Engineer: The target is a DUF1330 domain-containing protein from Chloroflexota: MEIFSLLFRHELDYTMSKYHYPKGDKGLSTYMIGEVNVNEPEKYKNYITEVPKISAKFGAKYLVRGGDITIHEGSWKPRRVVVIEFPNRKAAMDFYNGSEYAPWKKIRGKYTDSKIIFVDGV

The starting nanobody, numbered sequentially, is: QVQLQESGGGLVQAGGSLRLSCATSTHISRFAFMAWFRQAPGKEREFVAVLIVDYGVSDYANSVKNRFTISRDNAKNTVYLQMNSLKPEDTAVYYCAALSQWGDPHSPETYDNWGQGTQVTVSS

The two are predicted to dock like this:
Amino acid sequence: MEIFSLLFRHELDYTMSKYHYPKGDKGLSTYMIGEVNVNEPEKYKNYITEVPKISAKFGAKYLVRGGDITIHEGSWKPRRVVVIEFPNRKAAMDFYNGSEYAPWKKIRGKYTDSKIIFVDGV
Amino acid sequence: QVQLQESGGGLVQAGGSLRLSCATSTHISRFAFMAWFRQAPGKEREFVAVLIVDYGVSDYANSVKNRFTISRDNAKNTVYLQMNSLKPEDTAVYYCAALSQWGDPHSPETYDNWGQGTQVTVSS
């Protein structure tokens, strides 16, 4: 009985921890900042409908979704910016480099002109 | 608080057409998705159509593809559902919904703003 109970708890603990992304020790989030210009919206629409289902498992929150941009100075002239908050760098990297996102990463590369960075917050 | 107000429901014969309207209290561009859901008596609320606002493209439930069209009028802050070739199984309360975040647009649990619903009844 005890052996089966321990195995059952380990199975549950493993399953529960697969998508467990607490904030870092200092509460530091990691931000995915992208300049993403969609060239083929009809071919890209499944990315838009399906990727949020995946990113949500990693704690993603969309803070900026193509809001109005005012360009005040410098040579950077983005047309559309996306900012996604992740609870920590592990969550962001597990999403971005994970097998669930991999086919969608290819679709984004095919139908958009995008520049993407990841940066830790304070 | 965002308000959504549906109108245009009613009784219609099978094979007929109806256009639903959803007026919003704010600019449509504030939302990532605007969608229609429907609920028949004794059934769960089901996805009908969604407008992906940022890109002006749409997605539909298989049961309504090629019969229903979602569209918008930005000047009027209004989203429409044009329903053609209506069938008795389309009888339901139709709900307008809006989602401000990017999330799962096909799941009613994701949506943070809902209208009151408008009844559509399709008689044989």
């Amino acid at each position: 009985m005890e052996i089966f109970s321990l195995l059952f708890r380990h199975e549950l603990d493993y399953t529960m921890s697969k998508y467990h992304y607490p904030k870092g020790d200092k509460g530091l989030s990691t931000y995915m900042i992208g300049e993403v210009n969609v060239n083929e919206p009809e071919k890209y629409k499944n990315y838009i409908t399906e990727v949020p289902k995946i990113s949500a498992k990693f704690g993603a929150k969309y803070l900026v979704r193509g809001g109005d941009i005012t360009i005040h100075e410098g040579s950077w002239k983005p047309r559309r910016v996306v900012v996604i908050e992740f609870p920590n760098r592990k969550a962001a990297m597990d999403f971005y480099n994970g097998s669930e996102y991999a086919p969608w990463k290819k679709i984004r590369g095919k139908y958009t002109d995008s520049k993407i960075i990841f940066v830790d917050g304070v | 608080q965002v308000q959504l107000q549906e109108s245009g429901g009613g009784l219609v014969q099978a094979g007929g057409s109806l256009r639903l309207s959803c007026a919003t209290s704010t600019h449509i561009s504030r939302f990532a998705f605007m969608a229609w859901f429907r609920q028949a008596p004794g059934k769960e609320r089901e996805f009908v159509a969604v407008l992906i606002v940022d890109y002006g493209v749409s997605d539909y439930a298989n049961s309504v593809k090629n019969r229903f069209t979602i569209s918008r009028d930005n000047a009027k802050n209004t989203v429409y559902l044009q329903m053609n070739s209506l069938k008795p199984e389309d009888t339901a309360v139709y709900y307008c919904a809006a989602l401000s975040q990017w999330g799962d647009p096909h799941s009613p649990e994701t949506y943070d703003n809902w209208g009151q619903g408008t009844q559509v009844t399709v008689s044989s």

Analyst: Every structure and binding outcome here is computed, and none is measured.

Engineer: In the first round, do F31R and D104N render the binder less effective?

Analyst: Yes, far less effective, by prediction. The binder's F31 grazes target R65, and its D104 forms a salt bridge with target K53. The variant has no reliable pose. Removing that charge pair or putting arginine near R65 could each be responsible. The starting design remains the reference.

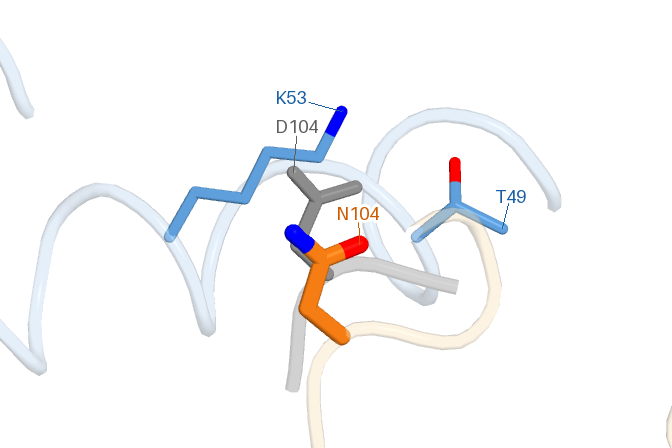
D104N beside target T49 and K53, with the old side chain gray, the new one orange and target residues blue. Throughout, dashed lines are the polar contacts of just the one model drawn; the text goes by what most predictions agree on, which may be fewer bonds.

Engineer: Tighter or looser binding after D54P?

Analyst: Much looser, as modelled. D54, in CDR2, forms salt bridges with the target's R65 and R80, and with proline no convincing complex emerges. Proline removes the charge and restricts the backbone, so it may distort the loop.

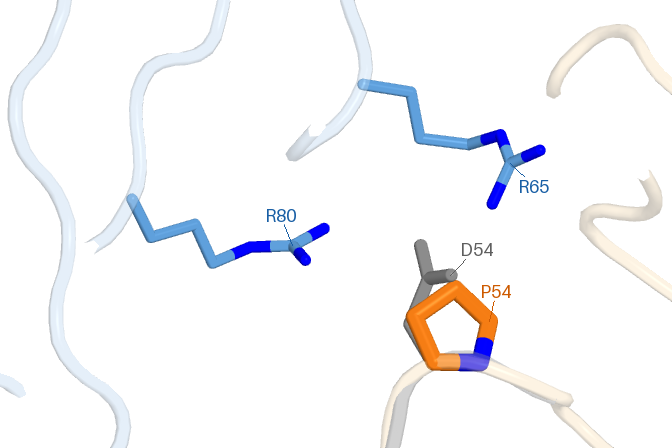
D54P laid onto the earlier pose, with target R65 and R80.

Engineer: Does F33L hurt binding?

Analyst: Yes, it is predicted to hurt. F33, in CDR1, rests against I48 on a target helix, while the leucine variant cannot be placed confidently. Leucine is also hydrophobic, so the ring's size and shape probably matter.

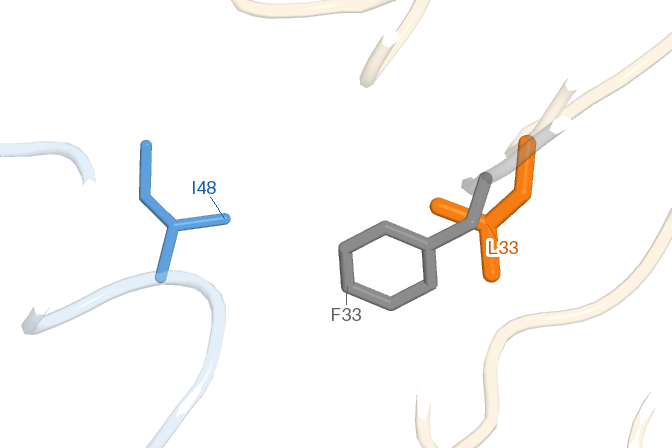
F33L beside target I48.

Engineer: What would you expect from S100G, W102K and P105A together?

Analyst: Expect much weaker binding. In CDR3, S100 brushes target R65, W102 lies against target I48, Y62 and R65, and P105 meets target T49. The variant's placement is uncertain. Trading a broad ring for a positive charge near R65 looks costly, but the other substitutions could also loosen the loop.

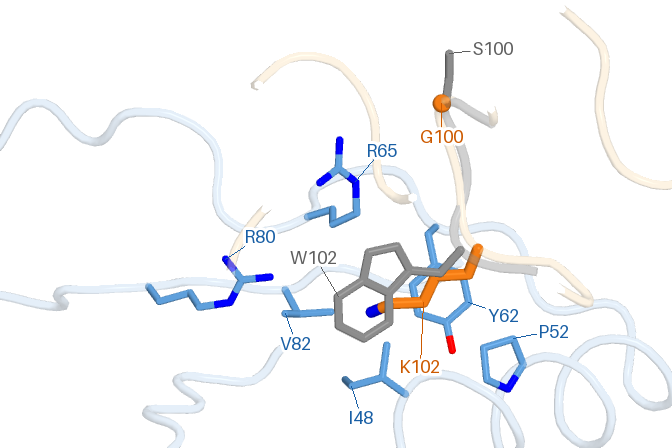
W102K and S100G laid onto the earlier pose, with target I48, Y62 and R65 among those drawn.

Engineer: I need a binder at least as good as the reference. Does D54Y clear that bar?

Analyst: Yes, it roughly matches it in the predictions. Tyrosine gives up both salt bridges but keeps contact with target R80, and the binder's R30 loses its backbone hydrogen bond to target R65. The acid thus appears dispensable here, perhaps because a ring against arginine compensates. The reference keeps D54.

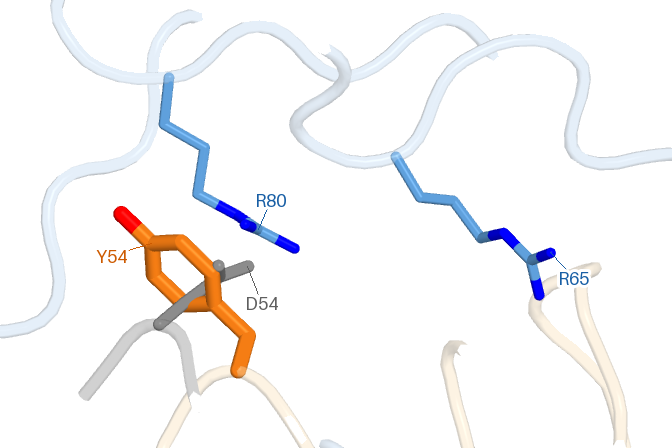
D54Y with target R65 and R80.

Engineer: Can you tell me whether G103N damages the interface?

Analyst: No, it is predicted to benefit binding. Both residues only skim target P52, and the binder's R30 again loses its bond to target R65, so the contacts don't explain the gain. G103N joins the reference.

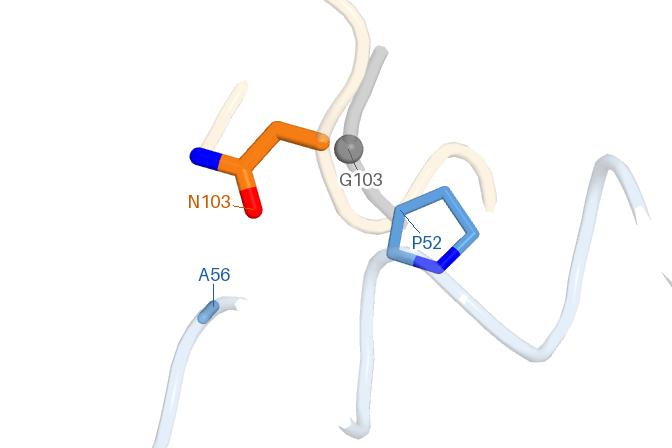
G103N near target P52 and A56.

Engineer: Do D54N and Y55R make the binder less effective?

Analyst: Yes, far less, the predictions say. D54 pairs with the target's R65 and R80, while Y55 touches its V38, I48 and R80 and hydrogen-bonds to R80. No dependable pose remains. Losing an acid while adding a positive charge beside two arginines plausibly causes repulsion, though neither substitution is isolated.

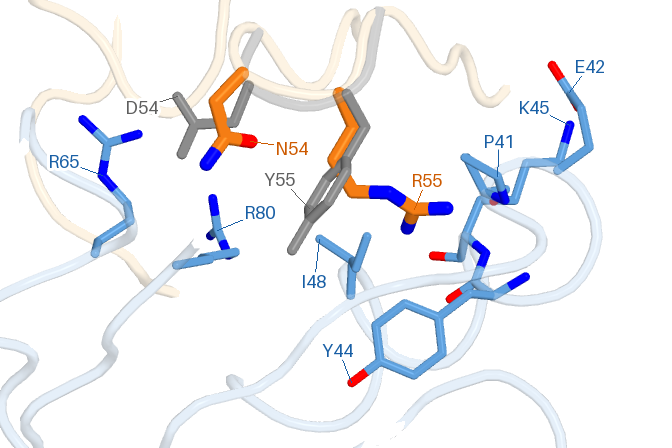
Y55R and D54N laid onto the earlier pose, with target residues including I48, R65 and R80.

Engineer: Tighter or looser with D59W and P105H?

Analyst: Predicted to be much looser. The binder's D59 only just reaches target T49, and P105 sits against it. The variant finds no clear binding position. Two bulkier side chains may crowd that helix, or the loop may need proline's rigidity.

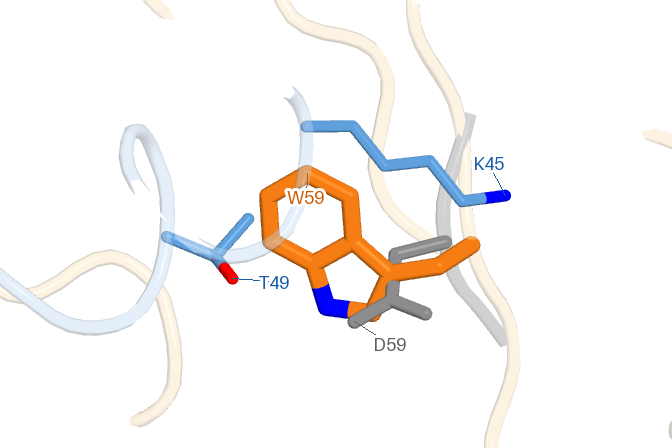
D59W laid onto the earlier pose, with target K45 and T49.

Engineer: Do V57L and S100A hurt binding?

Analyst: No, they are predicted to help. Leucine keeps valine's contacts with target P41 and E42 and also reaches K45, while position 100 still just brushes target R65. The binder's Q101 gains a hydrogen bond to target Y62's backbone, and Y55 stops leaning on target R80. The longer side chain may cover the helix better, but credit belongs to the pair, and both enter the reference.

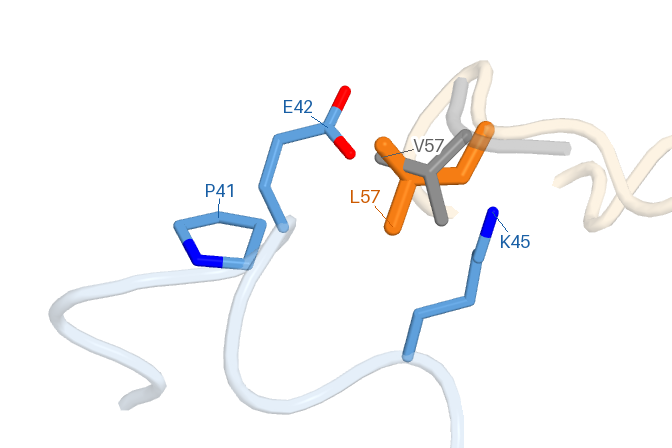
V57L with target P41, E42 and K45.

Engineer: What should I expect from D104L?

Analyst: Expect much weaker binding. Leucine cannot replace aspartate's salt bridge with target K53, and the modelled complex becomes unreliable. This single substitution suggests that the charge pair is an anchor.

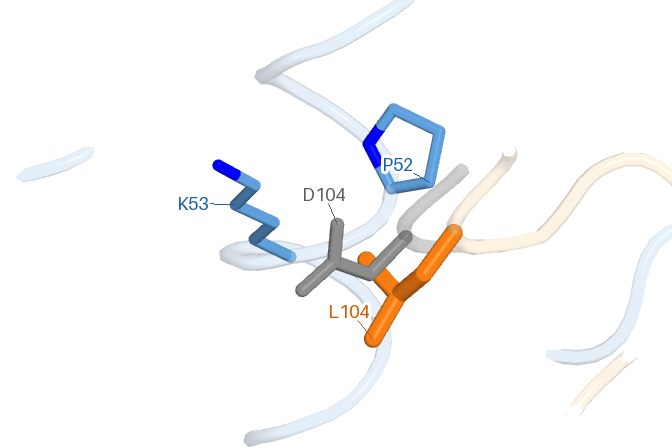
D104L beside target P52 and K53.

Engineer: Is W102Y at least as good as the reference?

Analyst: Yes, and its predicted binding far surpasses it. Tyrosine keeps tryptophan's contacts with target P52, Y62 and R65 but drops I48. Target R65 also gains a hydrogen bond from the binder's S29 backbone and closer contact with D54. A smaller ring may let the neighboring loops settle better. W102Y is carried forward.

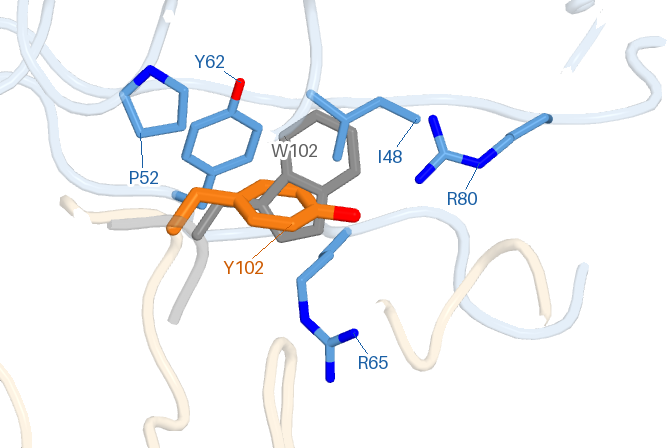
W102Y among target I48, P52, Y62, R65 and R80.

Engineer: Do F33Y and Q101Y damage the interface?

Analyst: Yes, predicted binding suffers badly. Position 33 goes from resting on target I48 to merely grazing I48, P52 and R65. Position 101 loses its hydrogen bond to target Y62 and makes no lasting contact. The binder's Y55 regains target R80, but its S29, R30 and F31 lose their backbone bonds to target R65. The added hydroxyl at 33 may suit a hydrophobic spot poorly, though either substitution could be the cause.

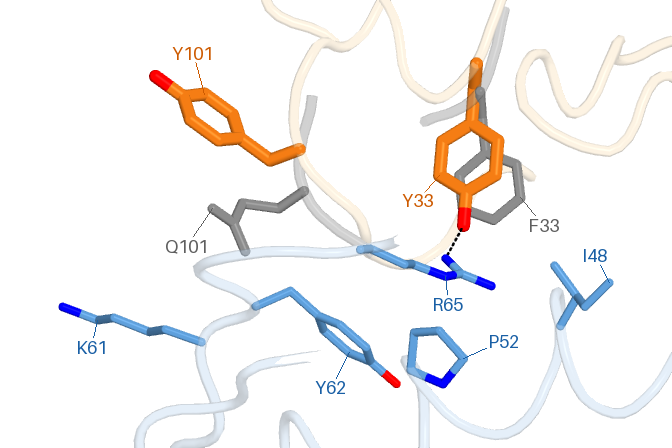
F33Y and Q101Y with target I48, P52, K61, Y62 and R65.

Engineer: Does S29E make the binder less effective?

Analyst: No, it is about equally effective in the model. This CDR1 position bonds to target R65 through its backbone before and after, which probably makes the side chain unimportant. The reference keeps serine.

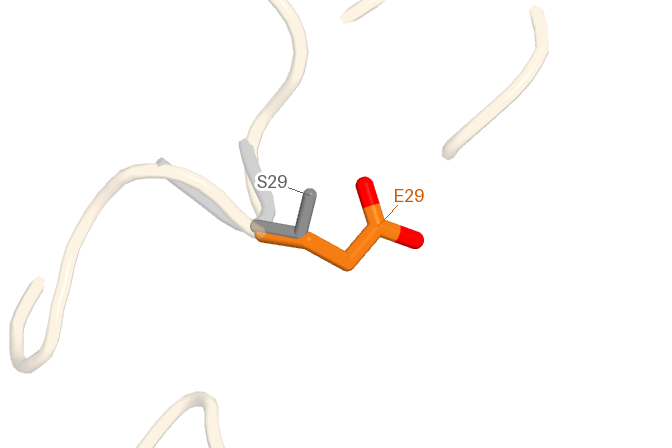
S29E, with no target residue close enough to be drawn.

Engineer: Tighter or looser after F31L and I52V?

Analyst: Much looser, as computed. Position 31 keeps its backbone bond to target R65, but shortening the binder's I52 loses target K45 and T49, leaving only I48. The binder's S29 and R30 also release R65, while Y55 picks up target P41. Thinner coverage of the helix is a plausible cause, although F31L may contribute.

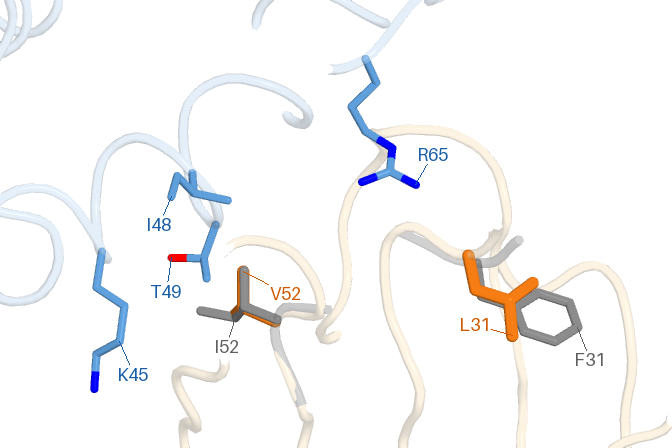
I52V and F31L with target K45, I48, T49 and R65.

Engineer: Does Q101E hurt binding?

Analyst: Yes, it hurts predicted binding. Glutamate lies against target K61 and loses glutamine's hydrogen bond to the backbone of target Y62. The binder's A100 backbone and Y102 gain hydrogen bonds to target R65 and R80, respectively, apparently without compensating. Glutamine's amide can donate a hydrogen bond, which a carboxylate cannot, and that may be the difference.

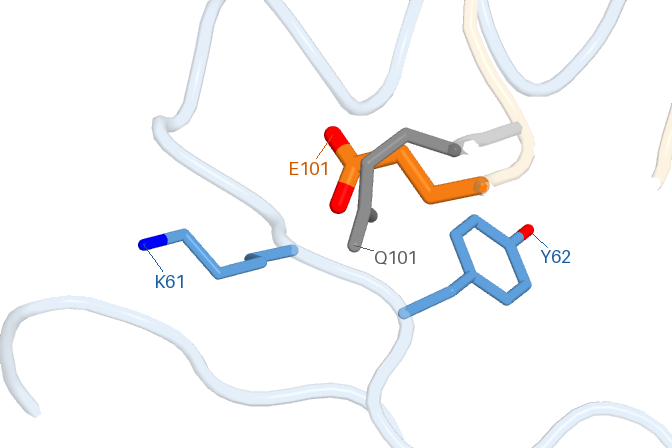
Q101E beside target K61 and Y62.

Engineer: What would you expect from A32V, D54E and S58G?

Analyst: Expect stronger binding, probably. E54 keeps both salt bridges, though it lies less closely against target R65, as does V32. G58 keeps the backbone bond to target K45. The binder's Y55 gains target P41, and Y102 now touches target I48 and hydrogen-bonds to its backbone, while binder residues 29 to 31 lose their bonds to R65. The binder may sit better against the helix, but no substitution can be singled out. All three join the reference.

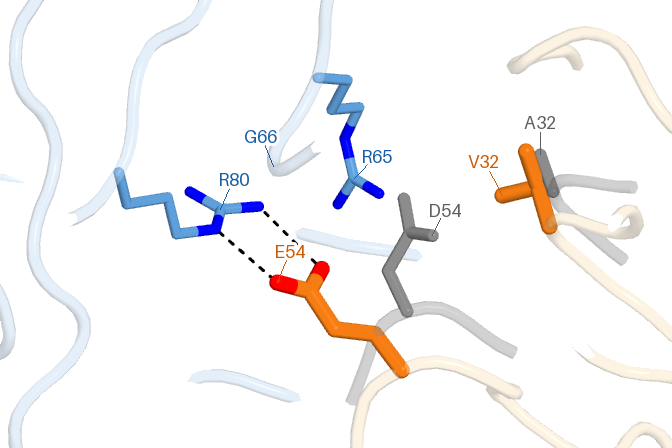
D54E and A32V with target R65, G66 and R80.

Engineer: Does Y55Q at least match the reference?

Analyst: No, its predicted binding falls short. Tyrosine spans target V38, P41 and I48, whereas glutamine reaches only I48, although the binder's E54 gains contact with target R80. That hydrophobic patch seems to prefer a broad ring to a slim polar chain.

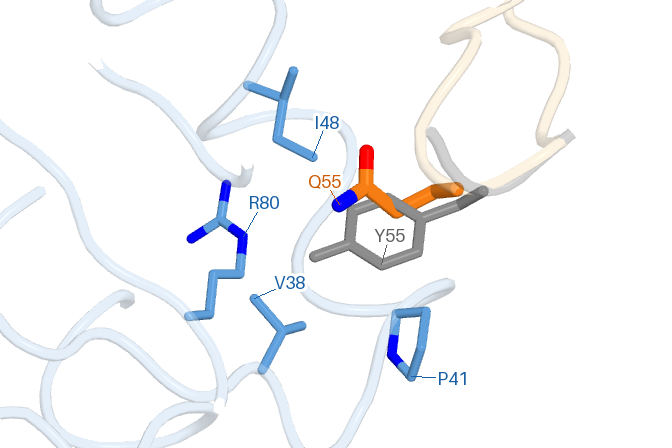
Y55Q with target V38, P41, I48 and R80.

Engineer: Does Y102F damage the interface?

Analyst: No, predicted binding holds about level. Phenylalanine loses the hydrogen bond to target I48's backbone but still meets I48, P52, Y62 and R65. The ring therefore seems to matter more than the hydroxyl. The reference keeps tyrosine.

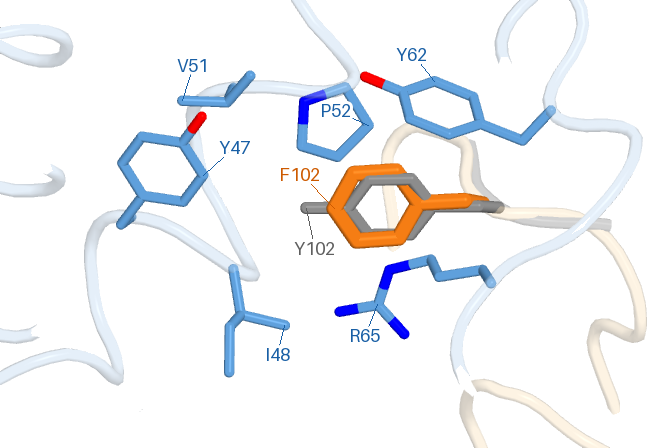
Y102F with target residues including I48, P52, Y62 and R65.

Engineer: Which design is best overall?

Analyst: The one carrying A32V, D54E, V57L, S58G, S100A, W102Y and G103N. It has a confidently modelled interface and far better predicted binding than the start: QVQLQESGGGLVQAGGSLRLSCATSTHISRFVFMAWFRQAPGKEREFVAVLIVEYGLGDYANSVKNRFTISRDNAKNTVYLQMNSLKPEDTAVYYCAALAQYNDPHSPETYDNWGQGTQVTVSS

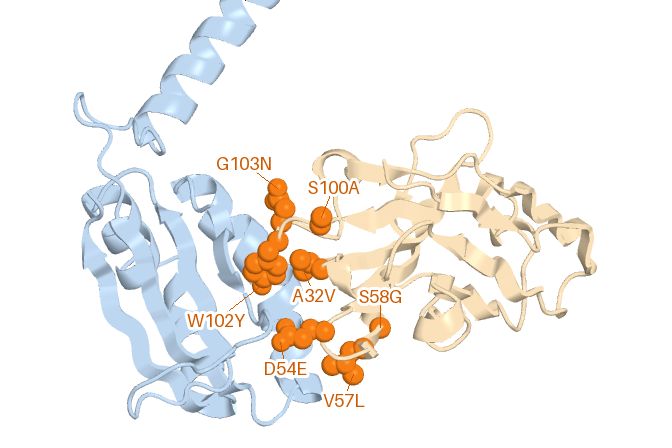
The final complex, with the target pale blue, the binder pale orange and side chains that differ from the start as orange spheres.

Engineer: What does this target want from a binder?

Analyst: The predictions favor hydrophobic coverage around target I48, flanked by acids facing the target's basic residues. On the binder, that means phenylalanine at 33, tyrosine at 55 and a single aromatic ring at 102, preferably to tryptophan. I52, L57 and P105 line the target helix, and the backbone at 58 bonds to target K45, though those positions only changed alongside others.

Binder D104 should pair with target K53, which binder H106 also hydrogen-bonds. An acid at 54 suits target R65 and R80, although tyrosine is tolerated. Asparagine is favored over glycine at 103, and glutamine over glutamate at 101.

The predictions argue against proline at 54, leucine at 33 or 104, and glutamine at 55. Less certainly, since the evidence comes from combined substitutions, they discourage positive charges near the target's arginines, extra bulk beside its T49, and a shorter side chain at binder position 52.